# Designing a minibinder against bdelloid bis(5'-nucleosyl)-tetraphosphatase

The target is the asymmetrical bis(5'-nucleosyl)-tetraphosphatase from Bdelloidea, or possibly one domain of it.

Target sequence: MSKRIAAGFIIFRRLERNPIEYLLLQTSYGEHHWTPPKGHLDKGESPLQAAQRETQEEAGLDKNDLEYYNKFEEKITYDVNGRPKHVFYYLACIRNAQQSIKLSYEHQNLIWSNLQDACHLVKHNEMQNVLRKAEEFIQNYKK

The binder is a helical protein of 92 residues.

Starting design: HNLAADLAEVERHMRNPEVRQDVRDLVEAVQEGDQETMQDIMQDIFRHGMSFDAFMALLEQLRAEYGGNNPQVRRRFEQFMRELRAAHRRMQ

The predicted pose of the binder on its target:
Amino acid sequence: MSKRIAAGFIIFRRLERNPIEYLLLQTSYGEHHWTPPKGHLDKGESPLQAAQRETQEEAGLDKNDLEYYNKFEEKITYDVNGRPKHVFYYLACIRNAQQSIKLSYEHQNLIWSNLQDACHLVKHNEMQNVLRKAEEFIQNYKK
Amino acid sequence: HNLAADLAEVERHMRNPEVRQDVRDLVEAVQEGDQETMQDIMQDIFRHGMSFDAFMALLEQLRAEYGGNNPQVRRRFEQFMRELRAAHRRMQ
């Protein structure tokens, strides 16, 4: 029951003359889906704490590697074997666009992808919608 | 590393109540077919320091205990083990 909530980070980078790119990781199991780094909450964690821990575990990125955008939070729901699972997504920019990503056993590949290609890879409409919301937020962000 | 050494390592880690809870949660996730949760729990167990070989020995024990009279659960353990061996080879 406590394993029905997950959290993750939409991680983007800015390249000098290129569109914003999003980090996607490909699972090493099942149908090899593409998603941002994410995982379920441990006992006593907030969704944000879980997203930070999972991003470190699955991509090798800690708080110092990321600029967190605290005004962005989105929730999606998807079905896992007939049961709903919820994922909270937060937003961060990687500080060093050239930093290497370190995969765990859970993932077999990674890609930095513009919005259009990222939406094609993730396939699920709710995840596509969250990525579009992230792009809109990034494009409209005022310090 | 041999089976007896691997199982001794499992027993050492099972002294930790957090590892025991992770193992119970892992069995439940396998019974539900929740592959994402299975992977997340595996990473928790590795974070406690269990080796790959010990974890594989643990999975073999769980497959025997929980998959004996349930072919679906047995197949899920077997698939999990196959996918982990493939991932391990890629990481070498």
């Amino acid at each position: 029951m406590s394993k029905r909530i997950a959290a993750g980070f939409i991680i983007f980078r800015r390249l000098e003359r290129n569109p914003i790119e999003y980090l996607l990781l490909q699972t090493s199991y099942g149908e090899h889906h593409w998603t941002p780094p994410k995982g379920h909450l441990d006992k006593g964690e907030s969704p944000l704490q879980a997203a930070q821990r999972e991003t470190q575990e699955e991509a090798g990125l800690d708080k110092n590697d990321l600029e967190y955008y605290n005004k962005f939070e989105e929730k999606i729901t998807y079905d896992v074997n007939g049961r709903p699972k919820h994922v909270f997504y937060y937003l961060a920019c990687i500080r060093n666009a050239q930093q290497s990503i370190k995969l765990s056993y859970e993932h077999q590949n990674l890609i930095w992808s513009n919005l259009q290609d990222a939406c094609h890879l993730v396939k699920h409409n709710e995840m596509q919608n969250v990525l579009r919301k992230a792009e809109e937020f990034i494009q409209n962000y005022k310090k | 590393h041999n089976l007896a050494a691997d199982l001794a390592e499992v027993e050492r880690h099972m002294r930790n109540p957090e590892v025991r809870q992770d193992v119970r949660d892992l069995v439940e996730a396998v019974q539900e077919g929740d592959q994402e949760t299975m992977q997340d729990i595996m990473q928790d167990i590795f974070r406690h320091g269990m080796s790959f070989d010990a974890f594989m020995a643990l999975l073999e024990q769980l497959r025997a205990e929980y998959g004996g009279n349930n072919p679906q659960v047995r197949r899920r353990f077997e698939q999990f083990m196959r996918e982990l061996r493939a991932a391990h080879r890629r990481m070498q």

The target site consists mostly of loops and strands. It offers aromatic side chains (Y29, H40, Y78, Y105), basic ones (K3, K38, R83, K85) and acidic ones (D42, E57, E106), which the binder meets mainly with helices 2, 3 and 5.

All structures and effects on binding here are computed, not measured. Each step makes substitutions in the best binder so far, called the reference, and is compared with it.

## Step 1: D40K/R47E/R90S

Binder D40 hydrogen-bonds to target H40 and lies near the target's acidic E54, E58 and E106. Binder R47, also in helix 3, forms salt bridges with target D42 and E57, while R90 in helix 5 grazes target S28 and Q108.

The variant scores far below the reference and has no reliable pose. R47E may turn two attractions into repulsions, though its effect cannot be separated from the others.

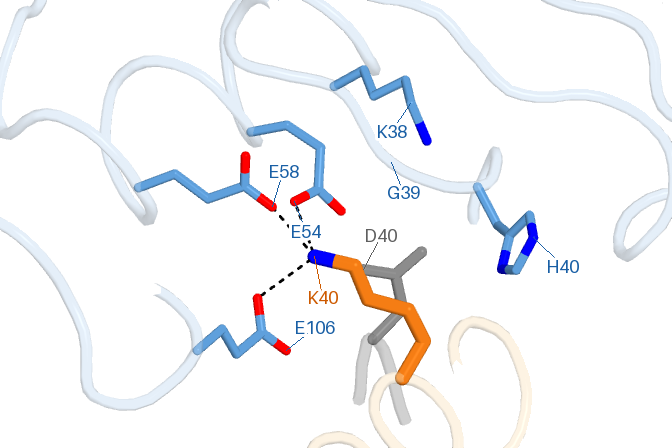
D40K near target K38, H40, E54, E58 and E106, with the old side chain in gray, the new one in orange and target residues in blue. Dashes in these pictures mark polar contacts in a single prediction; the text follows the consensus of the predictions, so the two can differ.

## Step 2: D25Y/Q35H/D40Y

Binder D25 in helix 2 rests against target K3. In helix 3, Q35 contacts target Y29 and D40 bonds to target H40.

Predicted binding is much weaker, and the binder cannot be placed with confidence. Tyrosine may be too bulky for position 40.

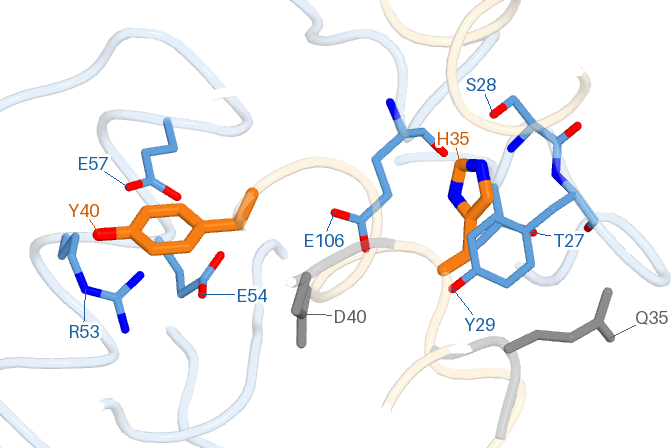
D40Y and Q35H, overlaid on the earlier design's pose, near target Y29, R53, E54, E57 and E106.

## Step 3: E36D/Q39R

In binder helix 3, E36 forms salt bridges with target K38 and K85 and a hydrogen bond with target Y78. Binder Q39 lies against target Y29 and E106.

This pair ranks lower. D36 keeps target K38 and bonds to Y29 but loses K85 and Y78, while R39 retains the glutamine's partners. Binder Q35 gains a bond to the backbone of target G30, and binder Q43 now meets target E106. These mixed changes do not clearly explain the drop.

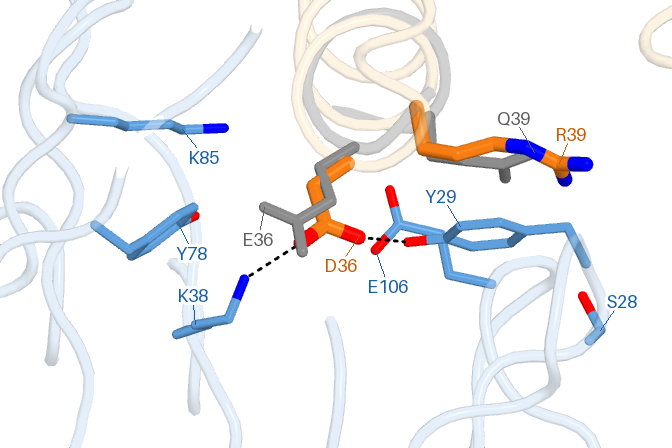
E36D and Q39R beside target Y29, K38, Y78, K85 and E106.

## Step 4: E32R/F52I

Binder E32 in helix 2 pairs with target R83 and makes a backbone hydrogen bond to target N81. Binder F52 in helix 4 just reaches target Y105.

The substitutions are expected to reduce affinity, and no dependable pose emerges. Repulsion between the new arginine and target R83 is a plausible contributor.

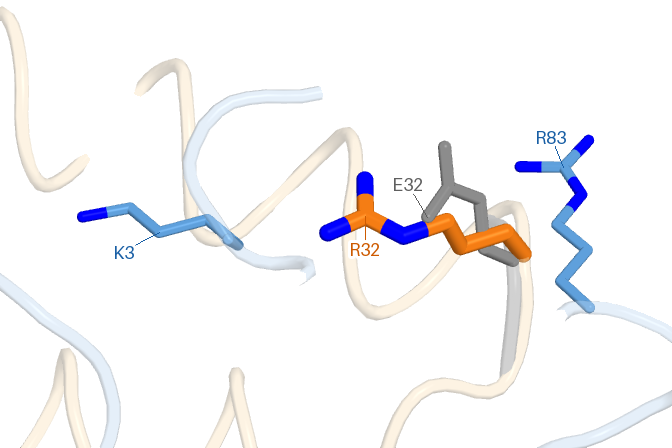
E32R, overlaid on the earlier design's pose, with target K3 and R83.

## Step 5: D34M/D44A

Binder D34, in the loop before helix 3, touches target V80 and pairs with target K85. Binder D44 in helix 3 sits near the like charge of target D42.

The variant ranks about level with the reference and is not kept. M34 contacts target R4, A44 skims target D42, and binder R47 settles against target R53 and E57. Binder E36 and T37 lose their hydrogen bonds to target Y78 and K85, respectively. Relief of repulsion may offset the lost polar contacts.

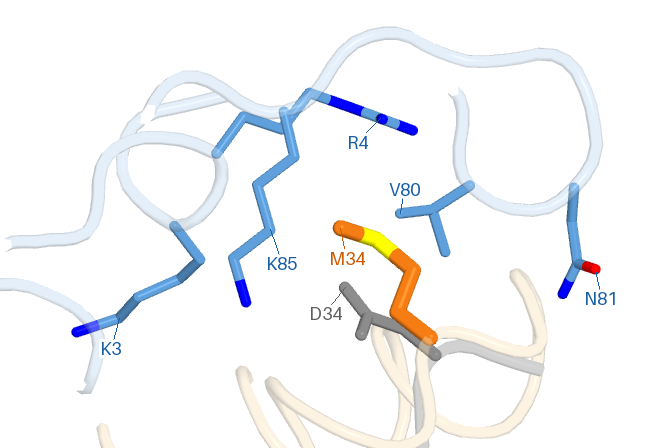
D34M among target K3, R4, V80, N81 and K85.

## Step 6: E36D/Q43N

Binder E36 engages target K38, Y78 and K85. Farther along helix 3, Q43 lightly brushes target S104, Y105 and E106.

The design scores below the reference, with an uncertain pose. Both side chains become shorter, but no contacts are available to show which change matters.

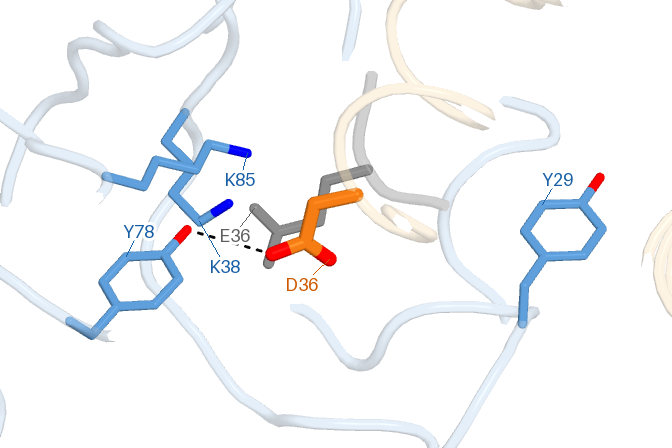
E36D with target Y29, K38, Y78 and K85.

## Step 7: G33I/R47Q

The binder's loop residue G33 makes a backbone hydrogen bond to target N81, and binder R47 bridges target D42 and E57.

This variant ranks far lower and yields no trustworthy complex. Isoleucine may strain a turn suited to glycine, and neutral glutamine cannot form the salt bridges. Either could be responsible.

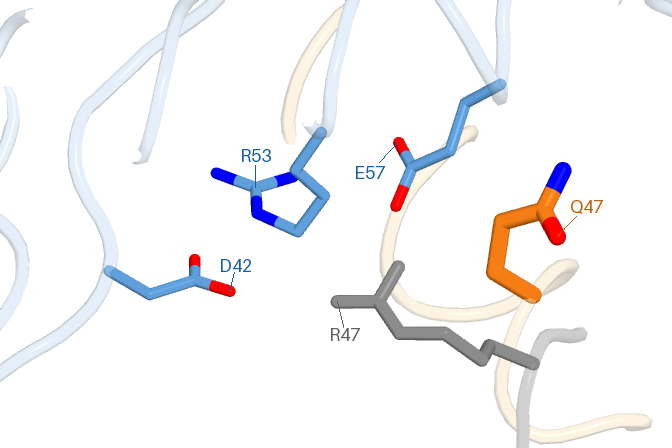
R47Q near target D42, R53 and E57.

## Step 8: E36L/Q43W

Binder E36 pairs with target K38 and K85, while binder Q43 sits at the edge of the target's S104–E106 loop.

Predicted binding is weaker, and the pose shifts. L36 touches target H33, and W43 lies against target Y105 and E106. Binder E28 and E32 gain salt bridges to target R83 and K85, respectively, which may not make up for the missing acid at position 36.

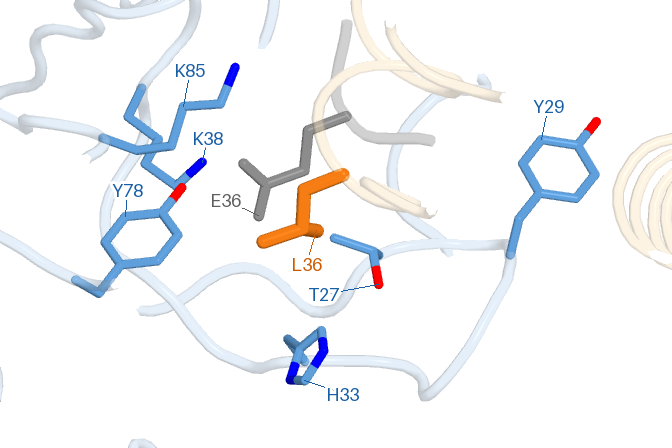
E36L among target Y29, H33, K38, Y78 and K85.

## Step 9: D34W/E36V

Binder D34 and E36 both pair with target K85, and E36 also reaches target K38 and Y78.

The change is expected to reduce affinity sharply, and the binder's placement is unresolved. Two hydrophobic replacements probably leave the target lysines short of partners.

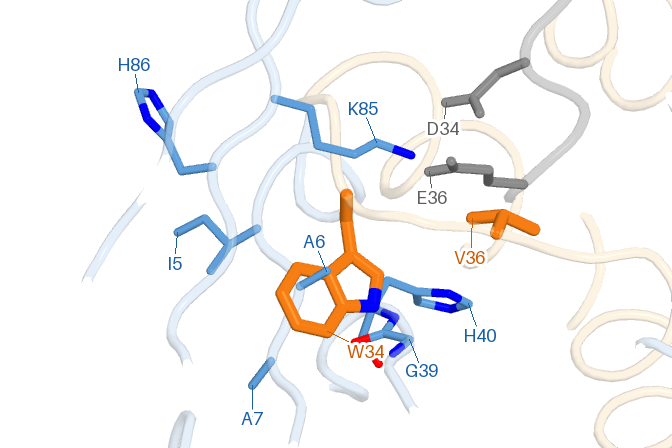
D34W and E36V, overlaid on the earlier design's pose, near target I5, H40, K85 and H86.

## Step 10: D44A/M91L

Binder D44 lies near the acidic target D42, and M91 in binder helix 5 rests on target S104 and Y105.

The pair scores above the reference and is carried forward. A44 grazes target M1, and L91 contacts target Y105. Binder D40 and I41 now meet target M1, and binder E28 pairs with target K3. Less repulsion or a better fit for leucine could explain the gain; step 5 also included D44A but did not isolate it.

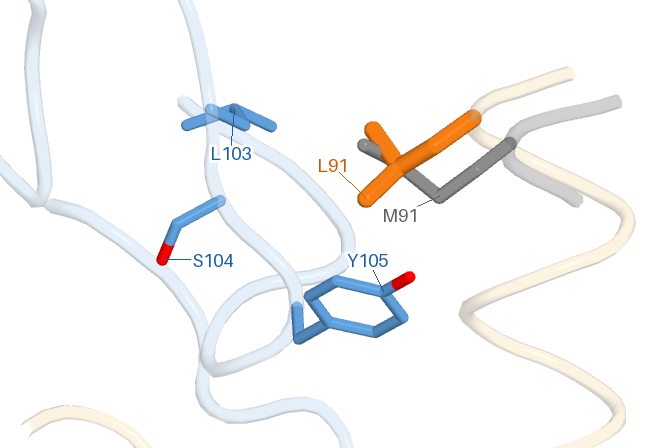
M91L beside target L103, S104 and Y105.

## Step 11: A87R/R90S

In helix 5 of the new reference, A87 sits against target Y105, while R90 bonds to the backbone of target H107 and touches target Q108.

The variant ranks lower. R87 keeps target Y105 and bonds to the backbone of target S104 and H107, but S90 has no lasting contact. Losing the long side chain at position 90 may outweigh the new bonds.

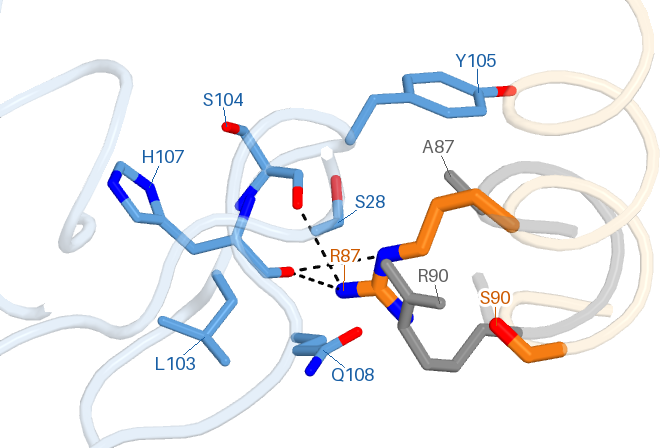
A87R and R90S near target S28, S104, Y105, H107 and Q108.

## Step 12: Q39W/D40S

Binder Q39 contacts target Y29 and E106. Binder D40 touches target M1 and G39 and bonds to target H40, close to three target glutamates.

Predicted binding is much stronger, and this design becomes the reference. W39 spans target S28, Y29, Y105 and E106. S40 retains the contact with target M1 and a bond to target H40, and binder R90 gains a bond to target S28. The broad indole likely fills space between the tyrosines while serine removes an unfavorable charge, but their shares are unknown.

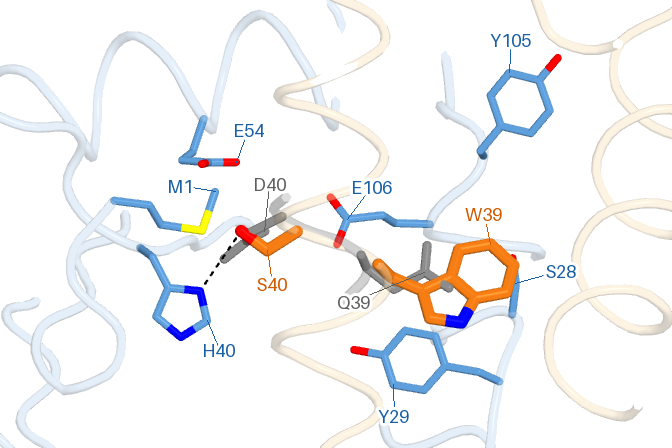
Q39W and D40S with target M1, S28, Y29, H40, Y105 and E106.

## Step 13: E28D/E36D

Binder E28 in helix 2 pairs with target K3. In this reference, binder E36 pairs with target K38 and leans on target H40.

Predicted binding is essentially unchanged, so the reference stays. D28 scarcely reaches target K3, while D36 holds target K38 and bonds to target Y29. A shorter acid seems tolerable here, suggesting that steps 3 and 6 reflect the accompanying substitutions or the earlier background.

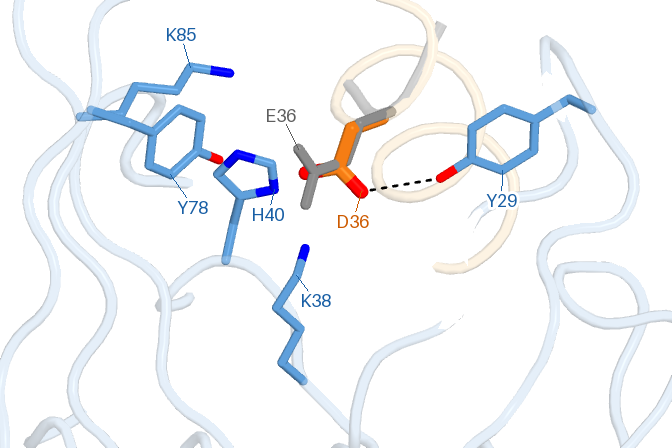
E36D near target Y29, K38, H40, Y78 and K85.

## Step 14: E32D/L84F/R90P

Binder E32 only brushes target R83 at this stage. In binder helix 5, L84 contacts target Y105, and R90 engages target S28, H107 and Q108.

The design scores far below the reference. D32 engages target N81 and R83, and F84 stays on target Y105, but P90 has no stable partner. Binder M42 and F52 lose target Y105, and binder L91 loses target S104. Proline may distort helix 5, and the larger F84 may displace its neighbors.

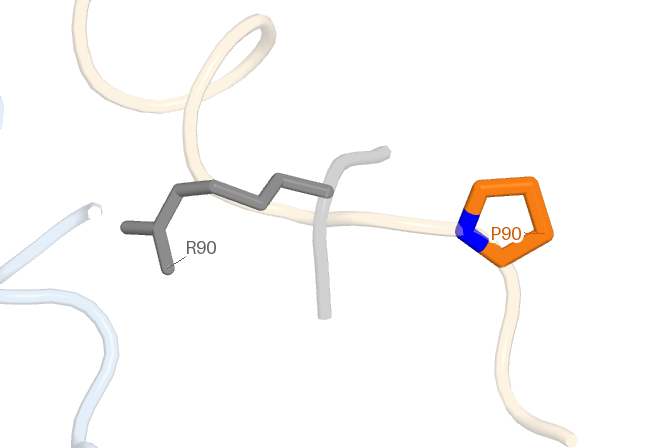
R90P, with the old binder overlaid on the new pose and no target residue near enough to draw.

## Step 15: Q43S/F52Y/R74A

Binder Q43 lies against target E106, and binder F52 against target Y105. R74 in binder helix 5 makes no persistent target contact.

These substitutions are expected to enhance affinity, and all three enter the reference. S43 hydrogen-bonds to target E106, Y52 remains on target Y105, and A74 stays out of contact. The serine's new bond is the most visible explanation, although it is not tested alone.

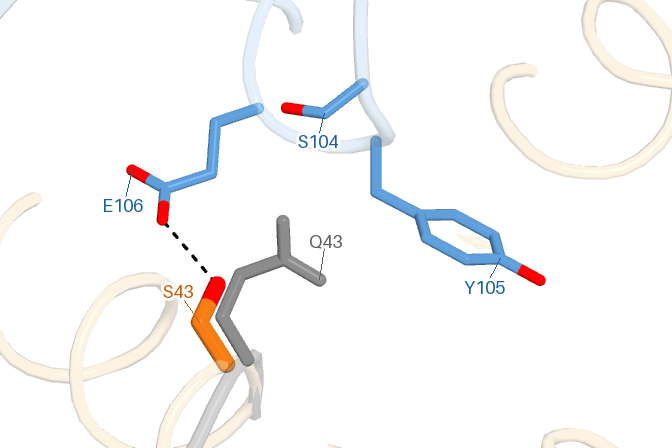
Q43S beside target S104, Y105 and E106.

## Step 16: H1S/H48K

Neither H1, at the binder's N-terminus, nor H48 in its helix 3 touches the target consistently.

The variant ranks alongside the reference and is not adopted. The new residues also lack regular target contacts, which probably explains the neutral result.

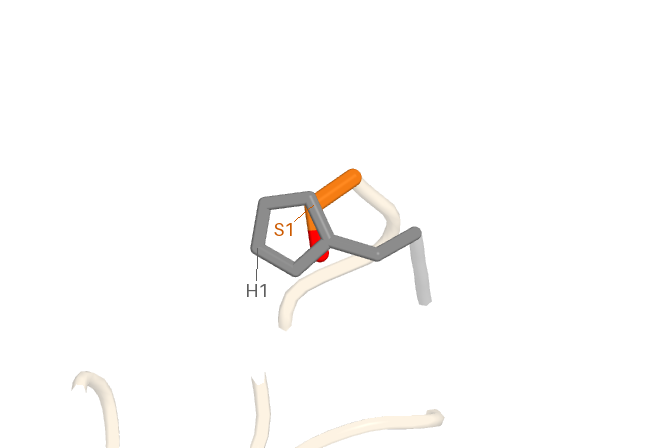
H1S, with no target residue close enough to show.

## Final design: Q39W/D40S/Q43S/D44A/F52Y/R74A/M91L

The best design combines steps 10, 12 and 15. It ranks far higher than the start, and its interface is predicted with confidence.

Final sequence: HNLAADLAEVERHMRNPEVRQDVRDLVEAVQEGDQETMWSIMSAIFRHGMSYDAFMALLEQLRAEYGGNNPQVARRFEQFMRELRAAHRRLQ

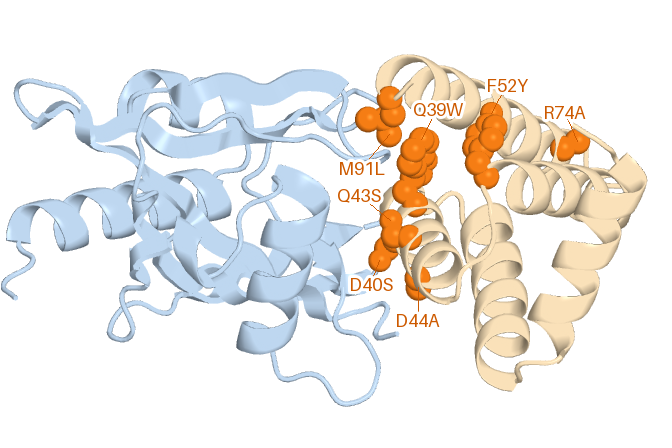
The whole final complex, with the target in pale blue, the binder in pale orange and side chains that differ from the start as orange spheres.

## What the predictions favor for this target

The predictions favor a binder that surrounds target Y105 with aromatic and nonpolar side chains, here W39, M42, F46, Y52, L84, A87 and L91, plus a hydrogen bond from H88. Binder W39 also joins Q35 and E83 in covering target Y29.

Near the target's acidic residues, the preferred designs carry small, neutral side chains: serine at binder positions 40 and 43, bonding to target H40 and E106, and alanine at 44. Each arrived with other substitutions, so the evidence supports the combinations.

Elsewhere, charges are complementary. Acids at binder positions 28, 32, 34 and 36 face target K3, R83, K85 and K38, and binder R47 faces target D42 and E57. Binder R90 reaches target S28 and Q108.

The features to avoid, all seen in lower-ranking combinations, are hydrophobic residues at binder position 36, lysine or tyrosine at 40, a positive charge at 32, a branched residue in place of G33, and loss of either R47 or R90, especially when this puts proline in helix 5.